# Designing a minibinder against a Bacillales ferritin-like protein

The target is a ferritin-like domain-containing protein from Bacillales.

Target sequence: MALVGELTAIRFYRRLMDMAPNAEHREQIEHAYKDEHKHYRMFAHLYFRLTGRRPDVQPMTVTFATYEEGLKKAFYDEVEAAELYRDTQLLTRSQTIRDIFYEAMTDEMEHAARFSFIYHQL

Starting binder sequence: DDDDDDDDGGVSNDALAFILLLIVDEVLSSDDSDDEKKRKLKKVRKLLDKLEVNNEYVAEARKLIEEYL

Backbone model:
Amino acid sequence: MALVGELTAIRFYRRLMDMAPNAEHREQIEHAYKDEHKHYRMFAHLYFRLTGRRPDVQPMTVTFATYEEGLKKAFYDEVEAAELYRDTQLLTRSQTIRDIFYEAMTDEMEHAARFSFIYHQL
Amino acid sequence: DDDDDDDDGGVSNDALAFILLLIVDEVLSSDDSDDEKKRKLKKVRKLLDKLEVNNEYVAEARKLIEEYL
């Protein structure tokens, strides 16, 4: 399920990049797109370490009508993800879990900043 | 009906649910005070609610939390 969320974000950002109005917007979204692949690998690796299994997940379809709507949703989703990862890491003493969630949290905050910056250009 | 379809959280479900279950086990077995355990478990319950998914990890975590609270 965490991996479903990351795969869903990957598909979402692919569509958003396709709708981007210029190269600058596409490049900023591409940075987040690449980080979502990294997050997928981090969570899949953690899941394998803890269960001995590889995840078997399919992403959900996410739709939006316009580029502006999609970018705004991306911003809010990144902010909410950052808060969730922060709150999760604060509840455990496991350094392995804390390190993974800290990296994911700070990446989501960075993505939100990128999306806010290019959203302001619209 | 919107809460079922609310996707403003943008959350990973299966691995995160599993991690939250591990955290519940950690809290219950810790040397934290009863009040601190309840505080942490209430926070985990809130995080589980944000996932909006019902898998085996969520179900077990909720069960353990409710038994303690």

All structures here are predicted, and every verdict on binding is computed from them rather than measured.

## Proline in place of Asp32

What does proline in place of the binder's Asp32 do? Computed binding goes down. Asp32 sits in a loop and forms a salt bridge with the target's Arg93, whereas uncharged proline finds no lasting partner. The binder also shifts, so the lost charge pair is a likely cause but may not be the only one. The starting sequence remains the working design.

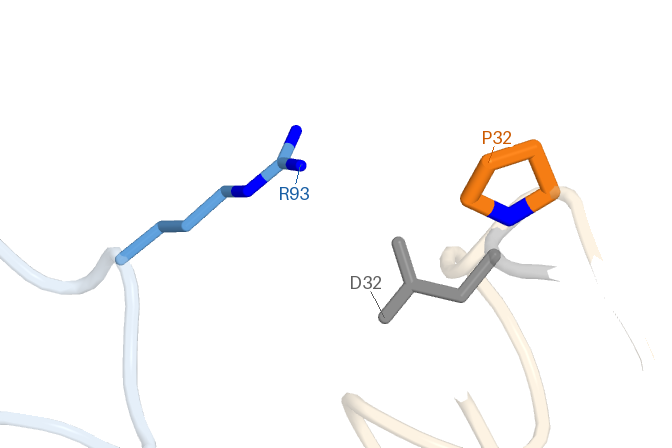
Proline in place of Asp32 near the target's Arg93, with the old side chain gray, the new one orange and target residues blue. Only one of the repeated predictions is pictured each time, with dashes for its possible hydrogen bonds; the text follows the consensus of the predictions, so the two can differ.

## Valine in place of Leu16, glycine in place of Leu20

Can the binder's second helix take valine in place of Leu16 and glycine in place of Leu20? Computed binding goes down sharply, and the mutant cannot be placed reliably. Leu16 rests against the target's Phe101, while Leu20 only grazes its Thr88. Valine has less reach and glycine tends to loosen helices, so either could be responsible.

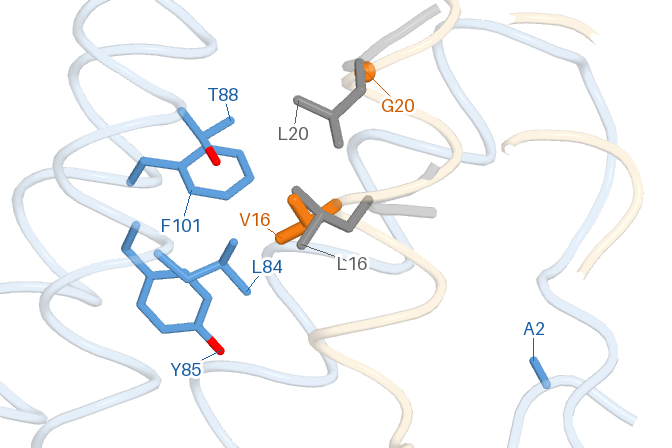
Valine in place of Leu16 and glycine in place of Leu20, with the target's Leu84, Thr88 and Phe101.

## Tyrosine in place of Phe18, glutamine in place of Glu26

How does the same helix fare with tyrosine in place of Phe18 and glutamine in place of Glu26? Computed binding goes down. Tyrosine keeps phenylalanine's contacts with the target's Leu50 and Thr51 and adds Tyr47. Glutamine retains the hydrogen bond to the target's Thr92, but loses the packing there and the bond to Arg93's backbone. That makes glutamine the likelier culprit, though the pose moves too.

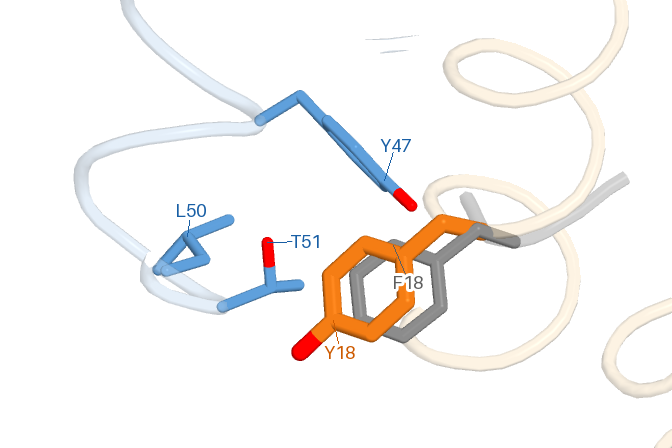
Tyrosine in place of Phe18, with the target's Tyr47, Leu50 and Thr51.

## Lysine in place of Ile23, glutamate in place of Asp31

What follows from lysine in place of Ile23 and glutamate in place of Asp31? Computed binding goes far down, leaving no trustworthy pose. Ile23, on the second helix, lies against the target's Leu91 and Thr92, where a charge may be costly to bury. Glutamate preserves the charge that Asp31 offers the target's Arg93, so suspicion falls mainly on lysine.

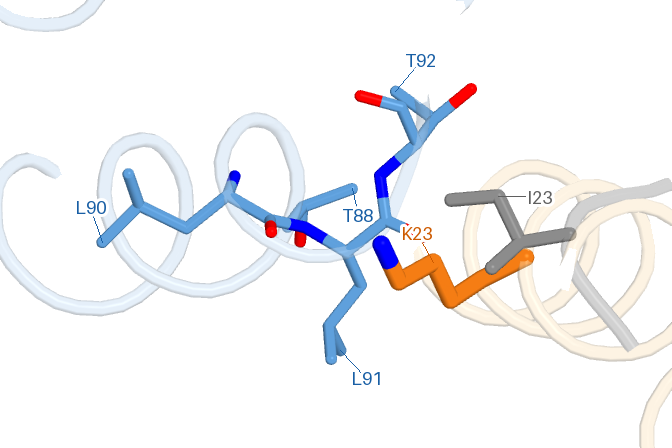
Lysine in place of Ile23, overlaid on the earlier pose beside the target's Leu91 and Thr92.

## Histidine in place of Glu26, phenylalanine in place of Tyr57

Suppose the binder has histidine in place of Glu26 and phenylalanine in place of Tyr57: what then? Down goes computed binding, steeply, and the pose becomes uncertain. Glu26 hydrogen-bonds to the target's Thr92 and Arg93 backbone, and Tyr57, on the fourth helix, to its Tyr47. Histidine has a different shape and phenylalanine lacks the hydroxyl, so both polar anchors may suffer.

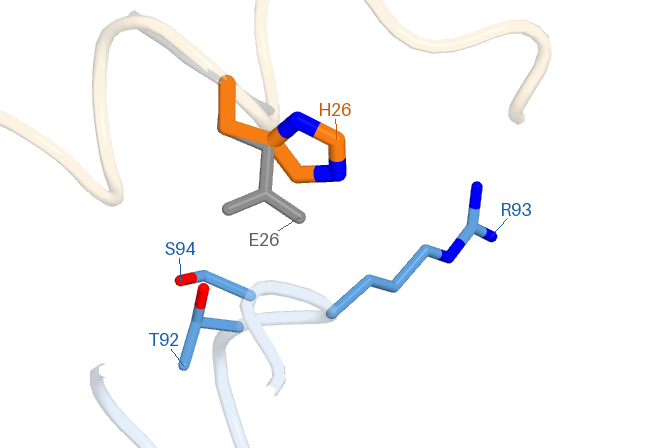
Histidine in place of Glu26, overlaid on the earlier pose beside the target's Thr92, Arg93 and Ser94.

## Alanine in place of Leu47, isoleucine in place of Val53

What about alanine in place of the binder's Leu47 and isoleucine in place of its Val53? Computed binding goes down. From the third helix, Leu47 reaches the target's Leu84 and Asp87, while alanine merely brushes Leu84. Loop position 53 has no stable target contact in either form, which points to the shortened side chain at 47 as the pose shifts.

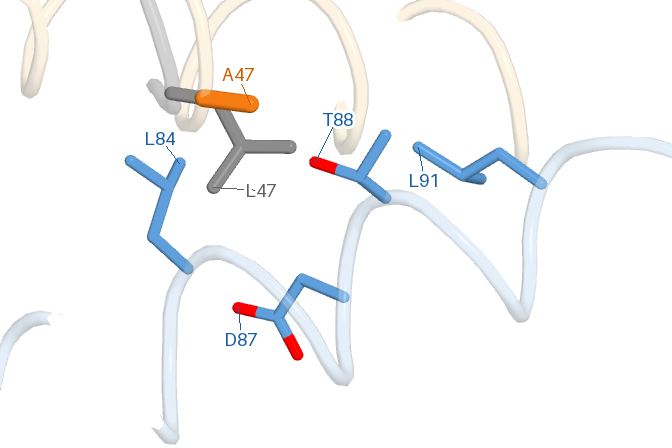
Alanine in place of Leu47, with the target's Leu84 and Asp87.

## Phenylalanine in place of Ala15, glutamine in place of Glu26

Where do phenylalanine in place of Ala15 and glutamine in place of Glu26 lead? They send computed binding down. Ala15, on the second helix, hardly reaches the target's Tyr47, while phenylalanine meets its Phe43, Leu46, Tyr47 and Phe101. But glutamine again loses the backbone bond, and the shifted binder gives up packing from its Ile19 and Leu47. The ring's own effect cannot be separated from glutamine's.

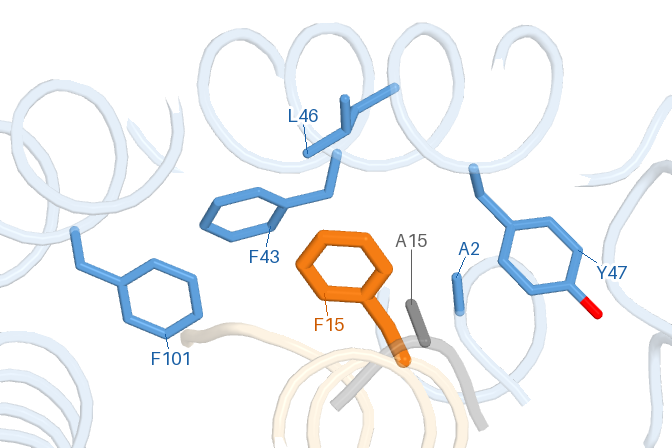
Phenylalanine in place of Ala15, with the target's Phe43, Leu46, Tyr47 and Phe101.

## Glycine in place of Ile19, threonine in place of Ser30

How do glycine in place of Ile19 and threonine in place of Ser30 affect the binder? Computed binding goes down heavily, with no dependable placement. Ile19, on the second helix, fits against the target's hydrophobic Leu46, Ile97 and Phe101, and glycine has no side chain to offer them. Ser30, in a loop, only skims the target's Arg93 and seems the lesser suspect.

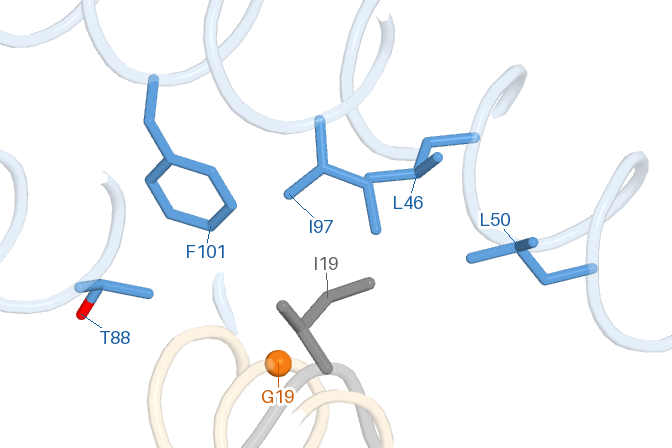
Glycine in place of Ile19, with the target's Leu46, Ile97 and Phe101.

## Isoleucine in place of Leu22, asparagine in place of Leu47

What comes of isoleucine in place of the binder's Leu22 and asparagine in place of its Leu47? Computed binding goes a long way down, and no convincing pose emerges. Leu22, on the second helix, is only just in touch with the target's Leu50. Polar asparagine at 47 would be a poor partner for the target's Leu84. Together with the alanine mutant, this suggests that position 47 needs hydrophobic bulk.

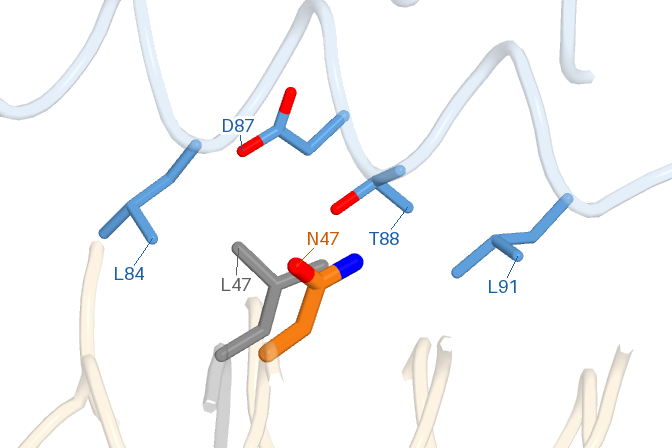
Asparagine in place of Leu47, with the target's Leu84 and Asp87.

## Asparagine in place of Asp2

Does asparagine in place of Asp2 matter? Computed binding stays about level. Neither residue, at the binder's acidic N-terminus, holds a steady contact with the target, so this charge appears dispensable even though the pose moves. The working design is still the starting sequence.

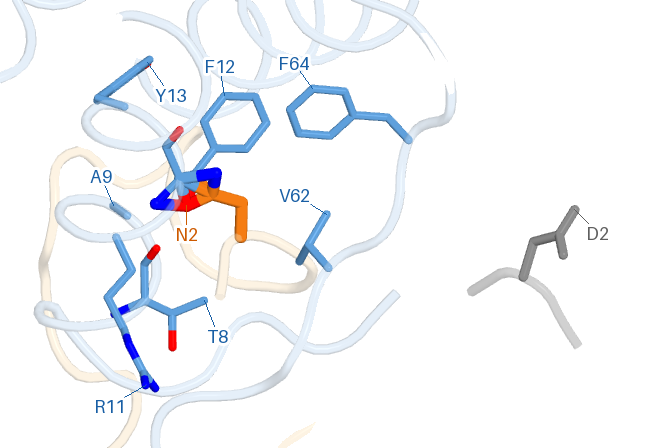
Asparagine in place of Asp2, with the old binder overlaid on the new pose near the target's Arg11, Phe12 and Tyr13.

## Asparagine in place of Ser12, proline in place of Asn13

And asparagine in place of Ser12 with proline in place of Asn13, where the binder's second helix begins? Computed binding hardly moves. Ser12 grazes the target's Gly5, Glu6 and Tyr85, and Asn13 has no regular partner. In a shifted pose, the new asparagine meets the target's Pro55 and Val57, and proline also meets Val57. Proline is often tolerated in a helix's first turn, but these contacts bring no clear gain, and the mutations are not kept.

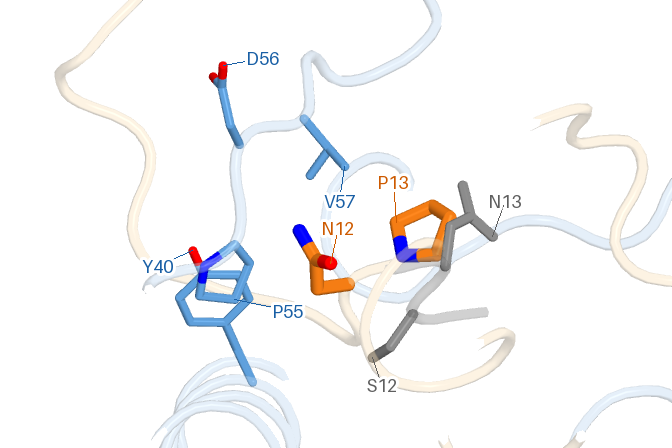
Asparagine in place of Ser12 and proline in place of Asn13, with the old binder overlaid on the new pose near the target's Pro55 and Val57.

## Tyrosine in place of Ile23, isoleucine in place of Lys43

What happens with tyrosine in place of the binder's Ile23 and isoleucine in place of its Lys43? Computed binding goes down drastically, and the model offers no reliable arrangement. Both original residues lean on the target's Leu91, Lys43 from the third helix. Tyrosine may crowd the site, or isoleucine may lack lysine's reach. With the lysine mutant at 23, this hints that a compact hydrophobic residue suits that position.

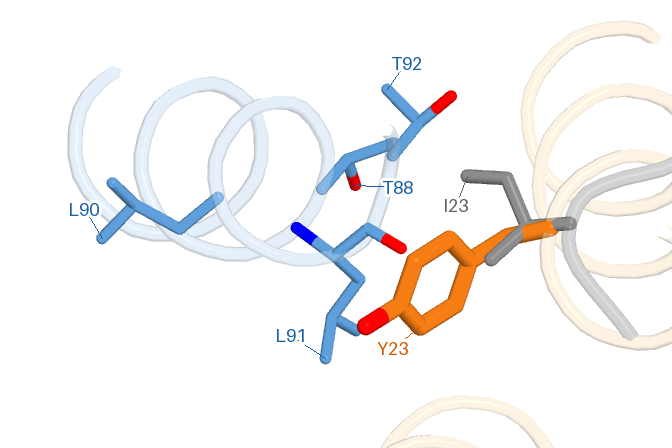
Tyrosine in place of Ile23, overlaid on the earlier pose beside the target's Leu91 and Thr92.

## Glycine in place of Asp7, isoleucine in place of Val44

How does the binder respond to glycine in place of Asp7 and isoleucine in place of Val44? Computed binding is essentially unchanged. Asp7, in the first helix, has no steady partner, and glycine only brushes the target's Gly5, Thr8 and Ala9. On the third helix, isoleucine firms up valine's faint contact with the target's Leu91, without evident benefit. Neither mutation is carried forward.

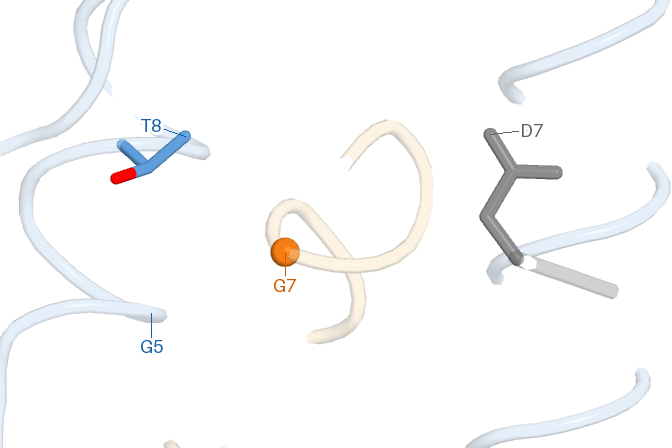
Glycine in place of Asp7, with the old binder overlaid on the new pose near the target's Gly5 and Thr8.

## Isoleucine in place of Gly9, valine in place of Asp14

What do isoleucine in place of Gly9 and valine in place of Asp14 bring? Computed binding goes up. Loop residue Gly9 has no lasting contact, whereas isoleucine lightly touches the target's Leu7, Tyr40 and Val57. On the second helix, valine settles against the target's Tyr47, which aspartate only skims. Both put nonpolar carbon beside nonpolar surface, a plausible shared explanation. This mutant becomes the working design.

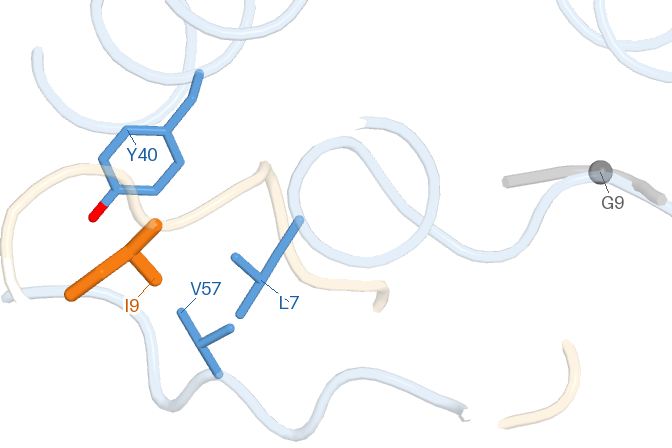
Isoleucine in place of Gly9, with the old binder overlaid on the new pose near the target's Leu7, Tyr40 and Val57.

## Methionine in place of Leu20, phenylalanine in place of Leu22

How does the new working design take methionine in place of Leu20 and phenylalanine in place of Leu22? Computed binding holds roughly steady. The leucines only graze the target's Thr88 and Leu50, while methionine presses on Thr88 and phenylalanine on Ile97. However, the binder's Leu16 loses the target's Leu84, and its Ile19 loses Ile97. Gains and losses appear to cancel, and the leucines stay.

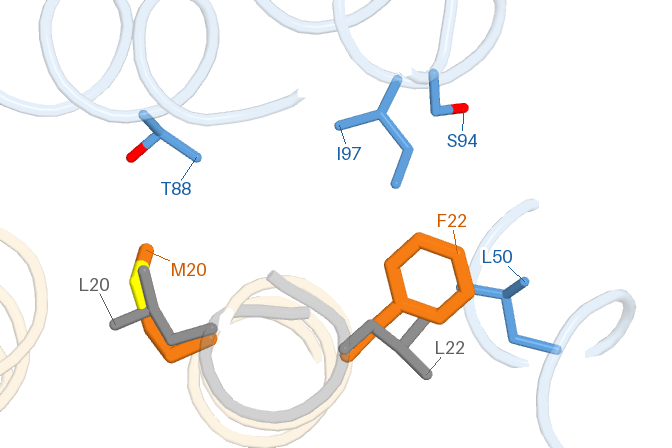
Methionine in place of Leu20 and phenylalanine in place of Leu22, with the target's Leu50, Thr88 and Ile97.

## Arginine in place of Gly10, tryptophan in place of Leu22

What is the effect of arginine in place of Gly10 and tryptophan in place of Leu22? Computed binding goes down sharply. Loop residue Gly10 lies lightly against the target's Glu6, Leu7, Tyr40 and Val57, while arginine forms a salt bridge with its Glu80. Tryptophan extends leucine's slight touch on the target's Leu50 into packing with Leu50, Ser94 and Ile97. These contacts do not explain the drop, though the altered pose hints that the added bulk displaces the binder.

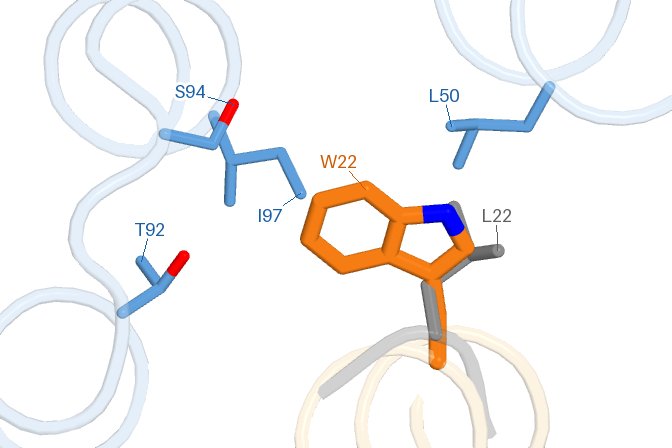
Tryptophan in place of Leu22, with the target's Leu50, Ser94 and Ile97.

## Isoleucine in place of Ala15

What does isoleucine in place of Ala15 do alone? Computed binding goes up. In the working design, alanine contacts only the target's Tyr47, whereas isoleucine also reaches Leu3 and Phe43. The pose adjusts and the binder's Ile19 loses the target's Leu46, but filling this hydrophobic space apparently outweighs that. The credit belongs to this mutation, which joins the working design.

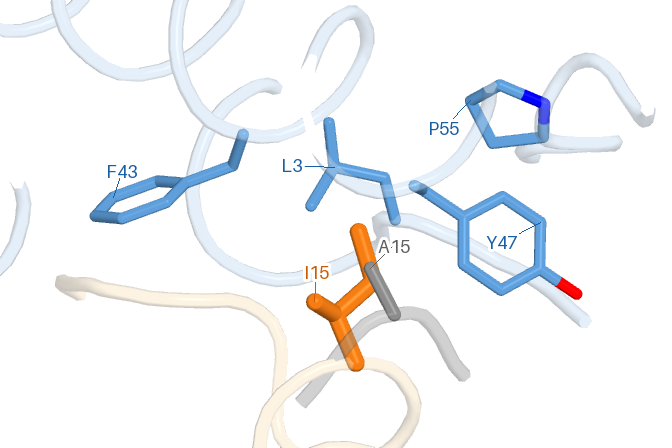
Isoleucine in place of Ala15, with the target's Leu3, Phe43 and Tyr47.

## Isoleucine in place of Asp8, methionine in place of Leu16

How about isoleucine in place of Asp8 and methionine in place of Leu16? Up goes computed binding. Loop residue Asp8 lies against the target's Met60, while isoleucine nestles among its Leu7, Ile10 and Tyr40. Methionine keeps leucine's partners, the target's Leu84, Thr88 and Phe101. As the pose shifts, the binder's Ser12 gains a hydrogen bond to the backbone of the target's Glu6. The new hydrophobic packing may drive the gain, but neither mutation is tested alone. Both enter the working design.

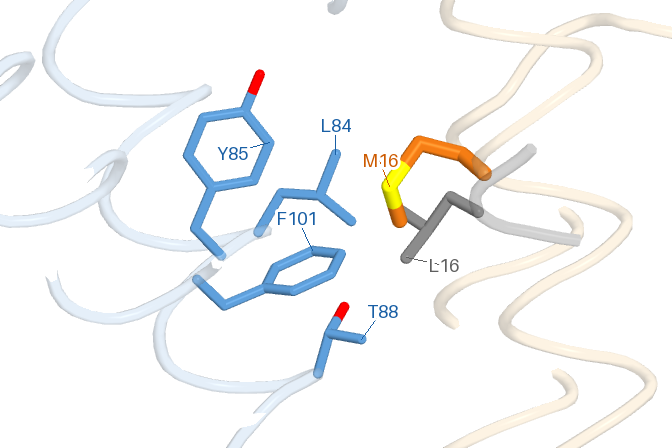
Methionine in place of Leu16, with the target's Leu84, Thr88 and Phe101.

## Leucine in place of Glu26, alanine in place of Lys50

What results from leucine in place of the binder's Glu26 and alanine in place of its Lys50? Computed binding goes far down. Leucine cannot make glutamate's hydrogen bonds, and only brushes the target's Thr92, Ser94 and Ile97. Alanine, on the third helix, gives up lysine's faint contact with the target's Leu3. The binder moves, and its Val11 loses the target's Leu7, Tyr40 and Pro55. The missing polar anchor is the likeliest cause, and the working design stands.

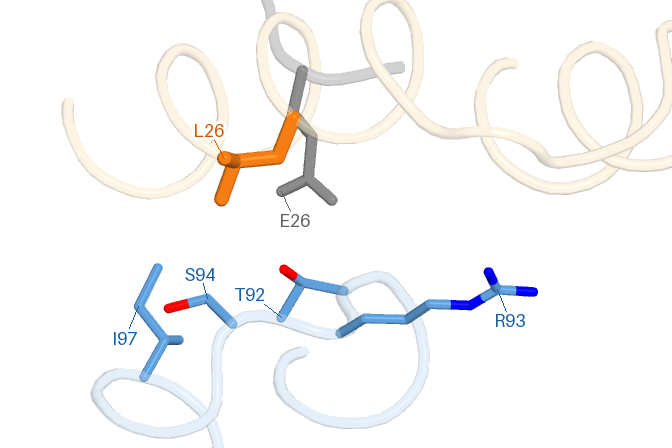
Leucine in place of Glu26, with the target's Thr92, Arg93, Ser94 and Ile97.

## What this target wants from a binder

The best design carries Ile8, Ile9, Val14, Ile15 and Met16. Its computed binding goes far up from the start, and its interface is predicted with confidence.

Final binder sequence: DDDDDDDIIGVSNVIMAFILLLIVDEVLSSDDSDDEKKRKLKKVRKLLDKLEVNNEYVAEARKLIEEYL

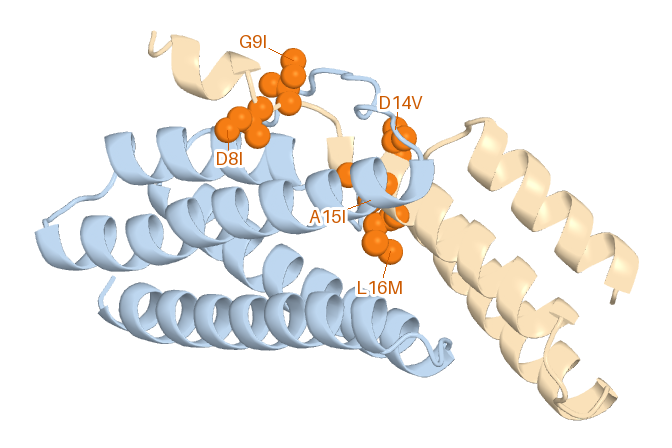
The final complex, with the target pale blue, the binder pale orange and side chains that differ from the start as orange spheres.

The predictions favor a hydrophobic face along the binder's second helix. Ile15 meets the target's Phe43 and Tyr47, Met16 its Leu84, Thr88 and Phe101, and Phe18 its Tyr47, Leu50 and Thr51. Ile19 covers the target's Ile97 and Phe101, and Ile23 its Leu91 and Thr92, while the binder's Leu47 adds Leu84 from the third helix. Branched nonpolar residues at binder positions 8, 9 and 11 extend this surface toward the target's Leu7, Tyr40 and Pro59.

They also favor keeping the polar anchors: the binder's Glu26 at the target's Thr92 and Arg93 backbone, Asp31 and Asp32 at its Arg93, and Tyr57 at its Tyr47. Every mutant replacing Glu26 has lower computed binding, although each carries another mutation.

The predictions argue against glycine within the second helix, small or polar residues at 47, and a charge or large ring at 23, all inferred from paired mutations. Added contacts alone do not reliably raise computed binding. The gains come from medium-sized hydrophobic side chains added while the existing anchors stay in place.